# Side-chain changes in a minibinder directed at a Nisaea dehydrogenase

The target is a 3-hydroxyacyl-CoA dehydrogenase family protein from Nisaea, or possibly one domain of it: MPRPGARISLRPPGGKTPASYRPDGKKPVLVDRFTPGYVANRLQAAMTLEITRMLDEGWASAEAIDDSIKYSLALRMATMGALMKADFTGLDMTRRSLSNKMYTPPEVKGYSETLEGLIADGKMGVMNGSGYFDYGNMKPDELFRNRDIGLLKLKAAVETVETETPLGKRVTRRGG

The starting design is a minibinder of 63 residues: MTYQELLEKAKKYVGDEEKIYELQMKYYKENFGVDDEDAEFLVEMSDDGGTIYSAIENDLKEQ

Predicted complex (target, then binder):
Amino acid sequence: MPRPGARISLRPPGGKTPASYRPDGKKPVLVDRFTPGYVANRLQAAMTLEITRMLDEGWASAEAIDDSIKYSLALRMATMGALMKADFTGLDMTRRSLSNKMYTPPEVKGYSETLEGLIADGKMGVMNGSGYFDYGNMKPDELFRNRDIGLLKLKAAVETVETETPLGKRVTRRGG
Amino acid sequence: MTYQELLEKAKKYVGDEEKIYELQMKYYKENFGVDDEDAEFLVEMSDDGGTIYSAIENDLKEQ
Repeated sequence: MPRPGARISLRPPGGKTPASYRPDGKKPVLVDRFTPGYVANRLQAAMTLEITRMLDEGWASAEAIDDSIKYSLALRMATMGALMKADFTGLDMTRRSLSNKMYTPPEVKGYSETLEGLIADGKMGVMNGSGYFDYGNMKPDELFRNRDIGLLKLKAAVETVETETPLGKRVTRRGG
Repeated sequence: MTYQELLEKAKKYVGDEEKIYELQMKYYKENFGVDDEDAEFLVEMSDDGGTIYSAIENDLKEQ
């Protein structure tokens, strides 16, 4: 095969399926849907939907929402993820949570009143000095730099935790 | 270079994901003195793609 002409993924975009076709019988399973970035983006979309409902309906302030995320969810997720956290609690509690049907997902409206109001006021985010938050007189370059330095520090801390207090990550095998 | 300079350069290469990735990697490695692994981590965490598109939309509005 001179060129991966089996490079069906490079066949005309008019094939327009998100998945590449392979004539050798192996089908790439929606590659973008199985990348780590795809999983994270999908989870973020679900969080955004609920976050905007909370803002629009006045359940909590932007500060309260972000504080809960940073100090109640993110630290546990960085240590355990969501599924291992459920293993620590006990899966009967996850089952009960689902069967109780106490959570009703938000409607997918395609907009948020809070967001539209901020945009109408020109509060477009860090590059504009304000968005959900007011950044005062900090320059965008300083904010982006501080963000990235902070991310590097957290990456190092997570690596240290994983090395010094390992939790193990083997998938339960069915029958195996 | 500054983050704004990265944005300005990257706007010229919209649609060329490889070139934008090269610019991001150069920016992070040079500005933070980090290796490829840490630069790749910052590329993944930063969502620069979204910031680039927002900057382009602002430019089109001003024209």

All structures and binding outcomes described here are computational predictions, and none has been measured experimentally.

The site is largely helical. The target's nonpolar M127, F144, I149, L151 and L152 lie among its charged D141, R145, R147, D148 and K155. In the starting model, binder helix 1 meets target M127, D141 and F144, while helix 2 rests against the stretch from R145 to L152. Helix 3 covers target L151, L152 and K155, and helix 4 forms a salt bridge to R147. Each round alters the parent sequence, meaning the best design so far, and is judged against it.

## Round 1: Position 38

The change is D to Q at position 38, in binder helix 3, where the aspartate lies against target L152 and forms a salt bridge with K155. The modelled interface deteriorates, and D38 stays. Glutamine still touches target L152, but its neutral amide cannot form the salt bridge, which suggests that the negative charge is useful here.

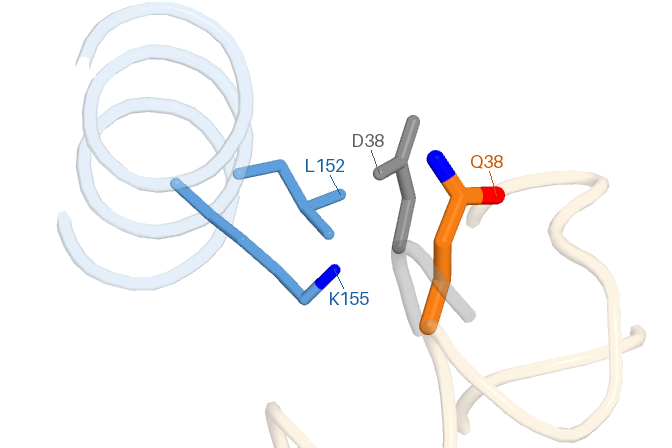
D to Q at position 38, with the old side chain in gray, the new one in orange and target L152 and K155 in blue. Throughout, dashed lines are the polar contacts of just the one model drawn; the text goes by what most predictions agree on, which may be fewer bonds.

## Round 2: Position 4

Binder helix 1 receives Q to S at position 4. The glutamine contacts target M127 and D141, with a backbone hydrogen bond to the latter. The modelled interface improves, and S4 enters the parent sequence. Serine gives up the packing but keeps the backbone bond and adds a hydrogen bond to target D141. Its short side chain probably holds a hydroxyl near the carboxylate with little flexibility to lose.

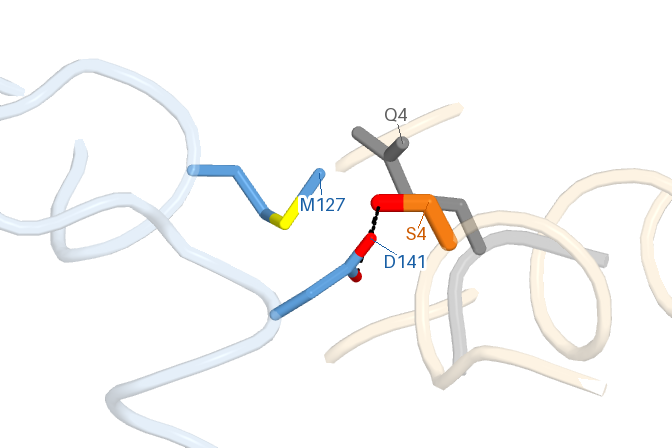
Q to S at position 4, beside target M127 and D141.

## Round 3: Positions 3 and 45

This round combines Y to R at position 3 with M to V at position 45. Binder Y3, in helix 1, rests on target F144, and binder M45, in helix 3, on target L151. The modelled interface deteriorates sharply, so neither change is kept.

Both new residues retain those partners, but the arginine brings a positive charge close to target R147. Binder S4 also loses its hydrogen bonds to target D141, and binder L7 leaves target M127. Repulsion may displace helix 1, and the shorter, branched valine may suit helix 3 poorly, but their effects cannot be separated.

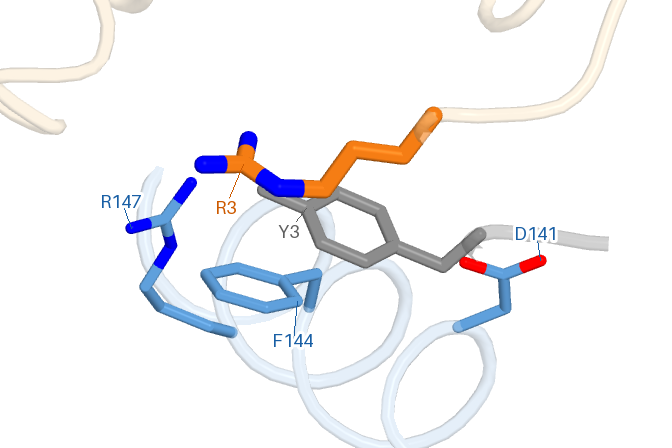
Y to R at position 3, with target D141, F144 and R147.

## Round 4: Positions 3 and 28

Here Y to F at position 3 accompanies Y to R at position 28. Binder Y3 contacts target F144, whereas binder Y28, in helix 2, only grazes target R147 and D148. Together the changes improve the modelled interface, and both are carried forward.

Phenylalanine preserves the aromatic contact with target F144. The arginine forms a salt bridge with target D148, despite lying near the positive R147. Binder N31 gains a hydrogen bond to target R145, while binder S46 loses its backbone bond to target R147. The new charge pair is a plausible source of the gain, although neither change is tested alone.

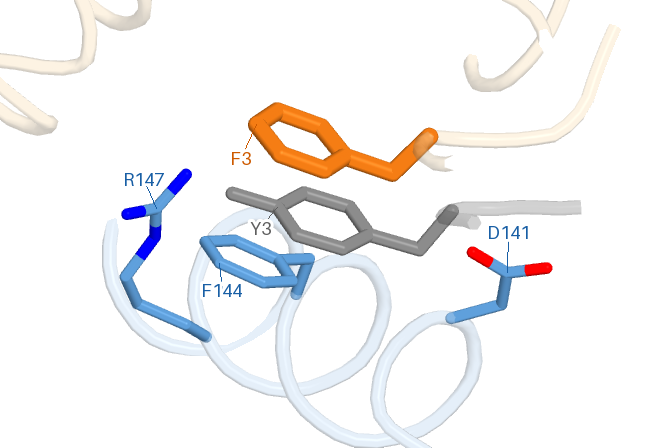
Y to F at position 3, with target D141, F144 and R147.

## Round 5: Position 12

The change K to E at position 12 reverses a charge in binder helix 1, at a residue with no lasting target contact. The modelled interface deteriorates greatly, and the lysine is retained. The binder adopts a different pose, yet the glutamate has no steady partner on the target either, so direct contacts do not explain the result.

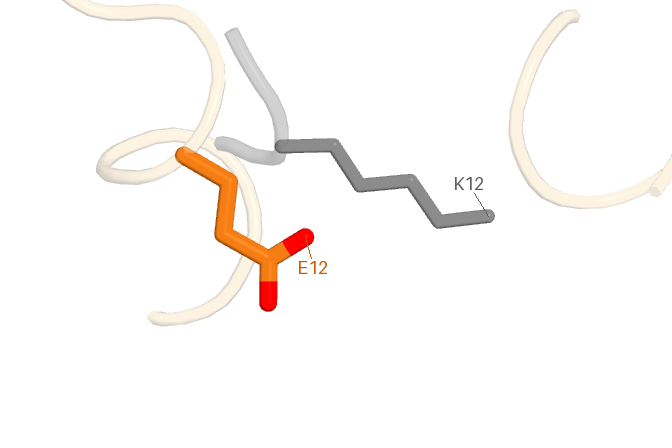
K to E at position 12, with the old binder laid onto the new pose and no target residue near enough to draw.

## Round 6: Position 41

In binder helix 3, F to Y at position 41 adds a hydroxyl to a ring that lies against target L151 and K155. A large deterioration of the modelled interface follows, and F41 stays. The binder sits differently, with the tyrosine touching target L152 and K155 and no longer L151. A hydroxyl is costly to bury without a hydrogen-bond partner, which may make it unsuitable for this leucine patch.

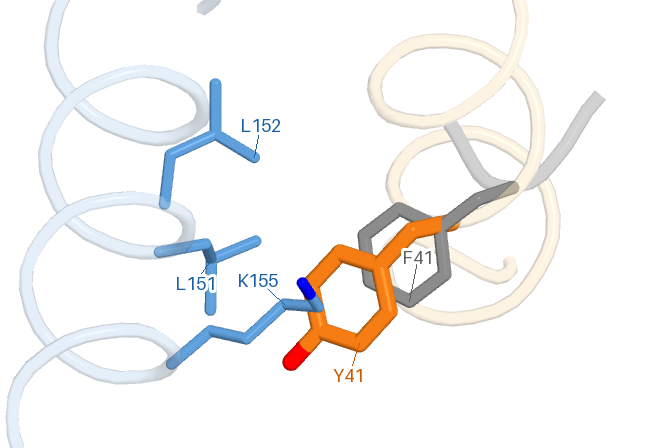
F to Y at position 41, beside target L151, L152 and K155.

## Round 7: Position 42

The change is L to H at position 42, where the leucine of binder helix 3 nestles among target D148, L151 and L152. The modelled interface deteriorates severely, leaving the parent sequence as it is.

Histidine touches target D148 and L152 and hydrogen-bonds to the backbone of D148, but loses L151. The salt bridge from binder R28, the hydrogen bond from binder N31 and the contact of binder T2 with target D141 also disappear. The polar ring seems to fit this space poorly enough to disturb the surrounding interactions.

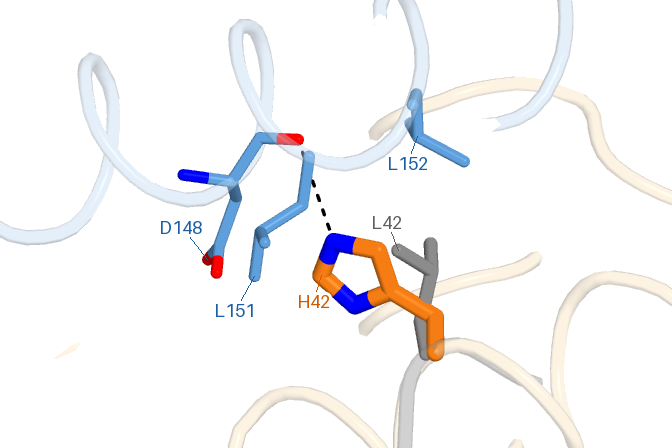
L to H at position 42, with target D148, L151 and L152 and the old binder laid onto the new pose.

## Round 8: Position 44

With E to D at position 44, an acidic side chain in binder helix 3 that touches target L10 is shortened. The modelled interface is essentially unchanged in quality, and E44 remains. Aspartate has no steady target contact, while binder F41 gains one with target L152. Either the L10 contact matters little, or the new packing offsets its loss.

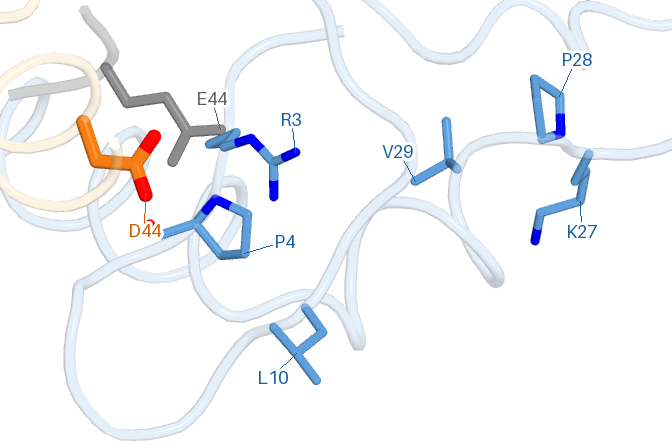
E to D at position 44, with target R3, P4, L10, K27, P28 and V29.

## Round 9: Position 51

Binder helix 4 receives T to V at position 51, where the threonine only brushes target M127 and F144. The modelled interface improves, and V51 joins the parent sequence. Valine settles against target F144, although binder T2 loses contact with target D141. Exchanging a hydroxyl for a methyl group preserves the branched shape and probably gives the aromatic ring a more suitable, nonpolar neighbor.

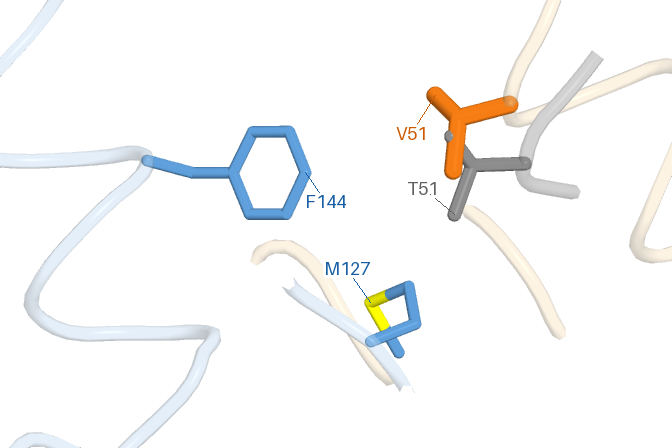
T to V at position 51, beside target M127 and F144.

## Round 10: Position 12

The change K to E at position 12 returns, now in a parent sequence carrying V51. The lysine still has no stable partner on the target. This time the modelled interface holds level, and the change is not adopted. Glutamate again makes no steady contact. The contrast with round 5 suggests that the earlier loss depends on that sequence or its predicted pose, and does not reflect a general need for lysine.

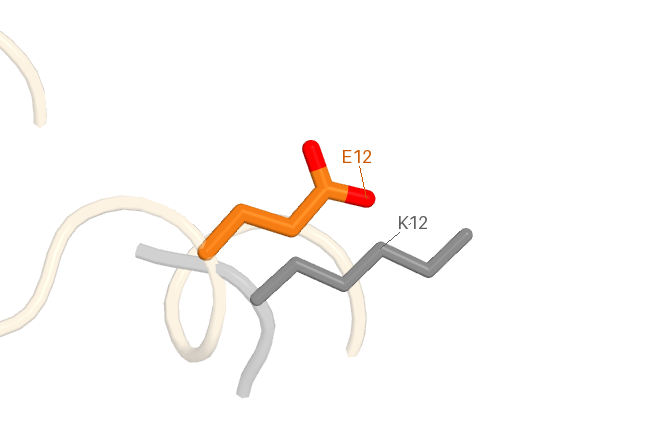
K to E at position 12, with no target residue close enough to show.

## Round 11: Positions 12 and 17

This round pairs K to E at position 12 with E to D at position 17, in binder helix 2. Neither original residue consistently touches the target. The modelled interface neither improves nor deteriorates, and the parent sequence stands. The new residues also lack steady contacts, and binder N31 loses its hydrogen bond to target R145 at no evident cost.

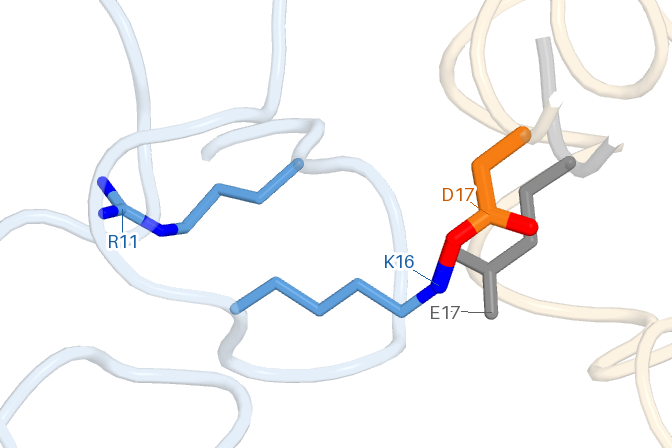
E to D at position 17, with target R11 and K16.

## Round 12: Position 14

The change V to P at position 14 falls in the loop between binder helices 1 and 2, where valine makes no persistent target contact. The modelled interface fares about the same, so V14 stays. Proline does not engage the target either, and the loop presumably accommodates its restricted backbone.

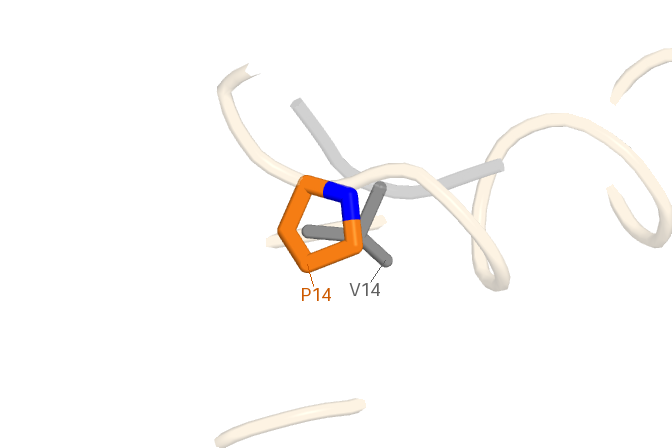
V to P at position 14, with no target residue within drawing range.

## Round 13: Positions 31 and 59

The changes are N to S at position 31 and D to H at position 59. Binder N31, in helix 2, hydrogen-bonds to target R145, while binder D59, in helix 4, has no regular target partner. The modelled interface is comparable to that of the parent sequence, and neither change is kept. Serine makes a backbone hydrogen bond to target R145, perhaps replacing the original bond, and histidine makes no steady contact. Binder F32 slips away from target L152.

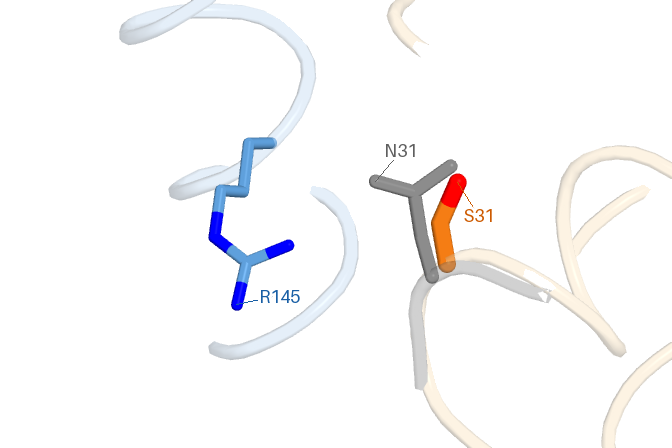
N to S at position 31, beside target R145.

## Round 14: Position 59

Here D to H at position 59 is made alone, replacing an aspartate with no lasting target contact. There is no appreciable gain or loss for the modelled interface, and D59 remains. Histidine likewise finds no partner, consistent with a position outside the binding surface.

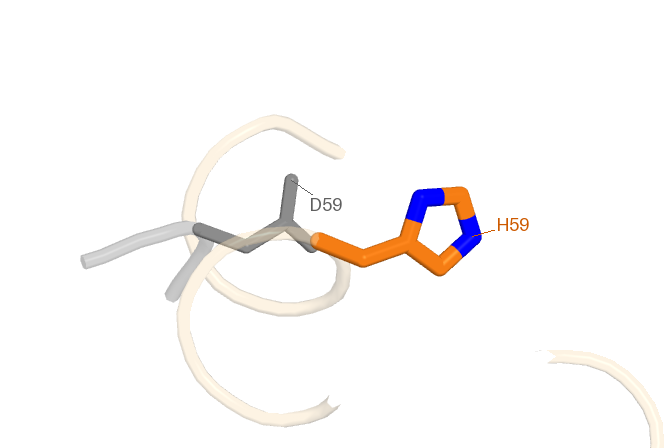
D to H at position 59, with no target residue near enough to appear.

## Round 15: Positions 40 and 42

Binder helix 3 takes both E to D at position 40 and L to Q at position 42. The glutamate only skims target L10, whereas the leucine sits against target D148, L151 and L152. The modelled interface deteriorates drastically, and both changes are discarded. The binder cannot be placed reliably, so no new contacts can be described. A polar amide in place of leucine is the likelier cause, given round 7, but a contribution from position 40 cannot be excluded.

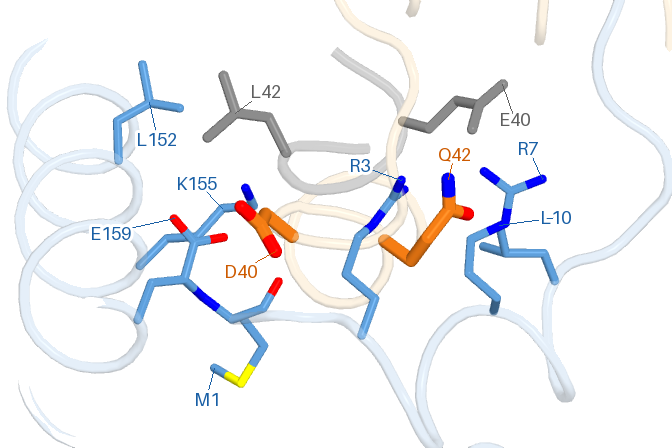
L to Q at position 42 and E to D at position 40, with the variant laid onto the earlier pose beside target M1, R3, R7, L10, L152, K155 and E159.

## Round 16: Positions 42 and 44

In the same helix, L to F at position 42 comes with E to D at position 44. The leucine contacts target D148, L151 and L152, and the glutamate now scarcely reaches target L10. The modelled interface deteriorates by a wide margin, and the parent sequence is retained.

Phenylalanine contacts target L151, L152 and K155 but not D148, while the aspartate has no steady partner. Binder V34 and D38 lose target L152, binder F41 loses target L151, and binder D38 approaches the like-charged target E159. Because the change at position 44 is neutral in round 8, albeit in an earlier parent sequence, the bulky ring is the probable cause. Nonpolar character alone appears insufficient at position 42.

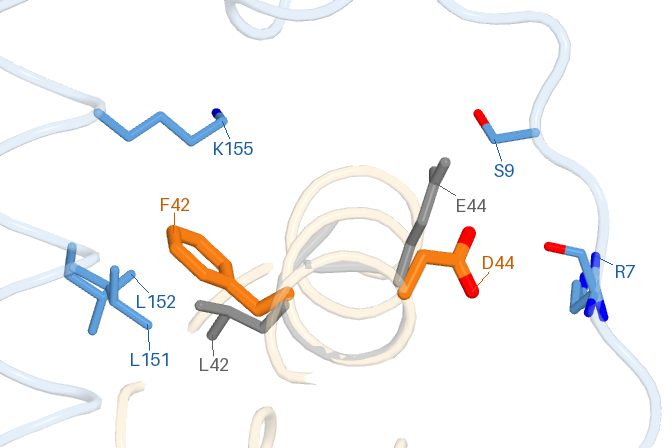
L to F at position 42 and E to D at position 44, with target R7, S9, L151, L152 and K155 and the old binder laid onto the new pose.

## Round 17: Position 31

The change N to S at position 31 is now made alone, removing the binder amide that bonds to target R145. The modelled interface holds steady, and N31 stays. As in round 13, serine makes a backbone hydrogen bond to target R145 and binder F32 loses target L152. The asparagine side chain therefore seems replaceable.

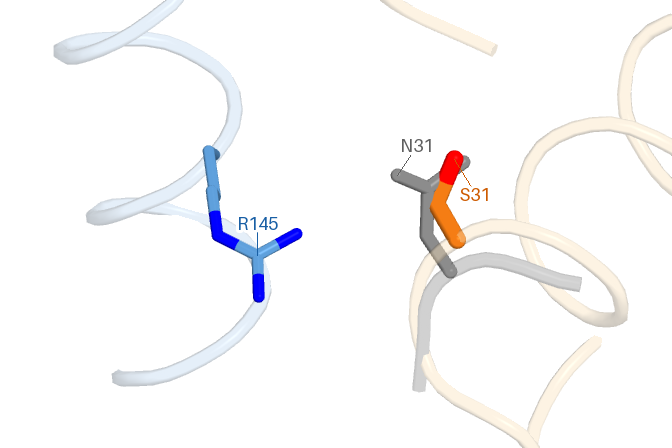
N to S at position 31, shown with target R145.

## Round 18: Position 32

In binder helix 2, F to I at position 32 replaces a ring that touches target R145, D148, I149 and L152. The modelled interface comes out about even, and F32 is retained. Isoleucine keeps these contacts except L152, which binder V34 also loses. A smaller nonpolar side chain apparently covers enough of this surface.

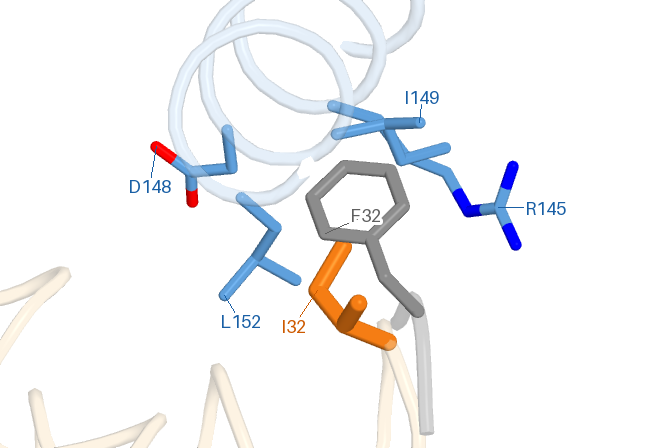
F to I at position 32, with target R145, D148, I149 and L152.

## The resulting design and what the predictions favor

The best design overall is the parent sequence established in round 9: MTFSELLEKAKKYVGDEEKIYELQMKYRKENFGVDDEDAEFLVEMSDDGGVIYSAIENDLKEQ

It carries Y to F at position 3, Q to S at position 4, Y to R at position 28 and T to V at position 51. Its modelled interface is confidently predicted and greatly improved over the start.

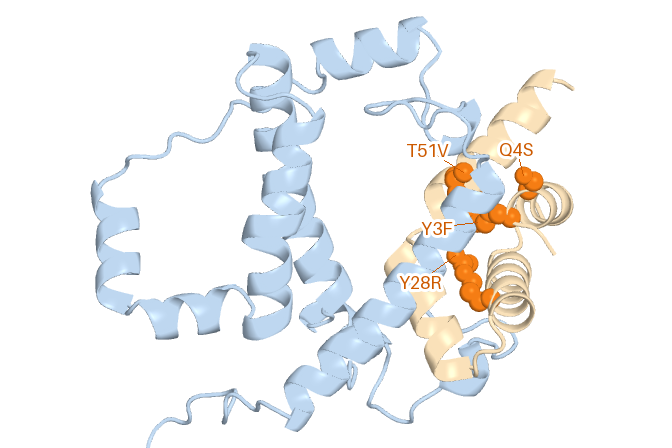
The final complex, with the target in pale blue, the binder in pale orange and side chains that differ from the start as orange spheres.

The predictions favor closely fitted nonpolar side chains over target L151 and L152, supplied by binder F32, V34, F41, L42 and M45. Leucine is preferred at position 42 and phenylalanine at 41, whereas position 32 also accepts isoleucine. Around target F144 and M127, they favor an aromatic ring at binder position 3 and a small nonpolar residue at 51, alongside binder L7.

Matched polar groups border this packing. The favored design has serine at position 4 for target D141, arginine at 28 for target D148 and aspartate at 38 for target K155, although the evidence for R28 is shared with F3. Binder D48 pairs with target R147 but is never varied. The changes at binder positions 14, 17, 31, 44 and 59 appear to matter little, and charge reversal at 12 gives inconsistent results with no gain.

The predictions argue against neutralizing binder position 38, adding a hydroxyl at 41, placing polar or bulkier residues at 42, and combining arginine at 3 with valine at 45.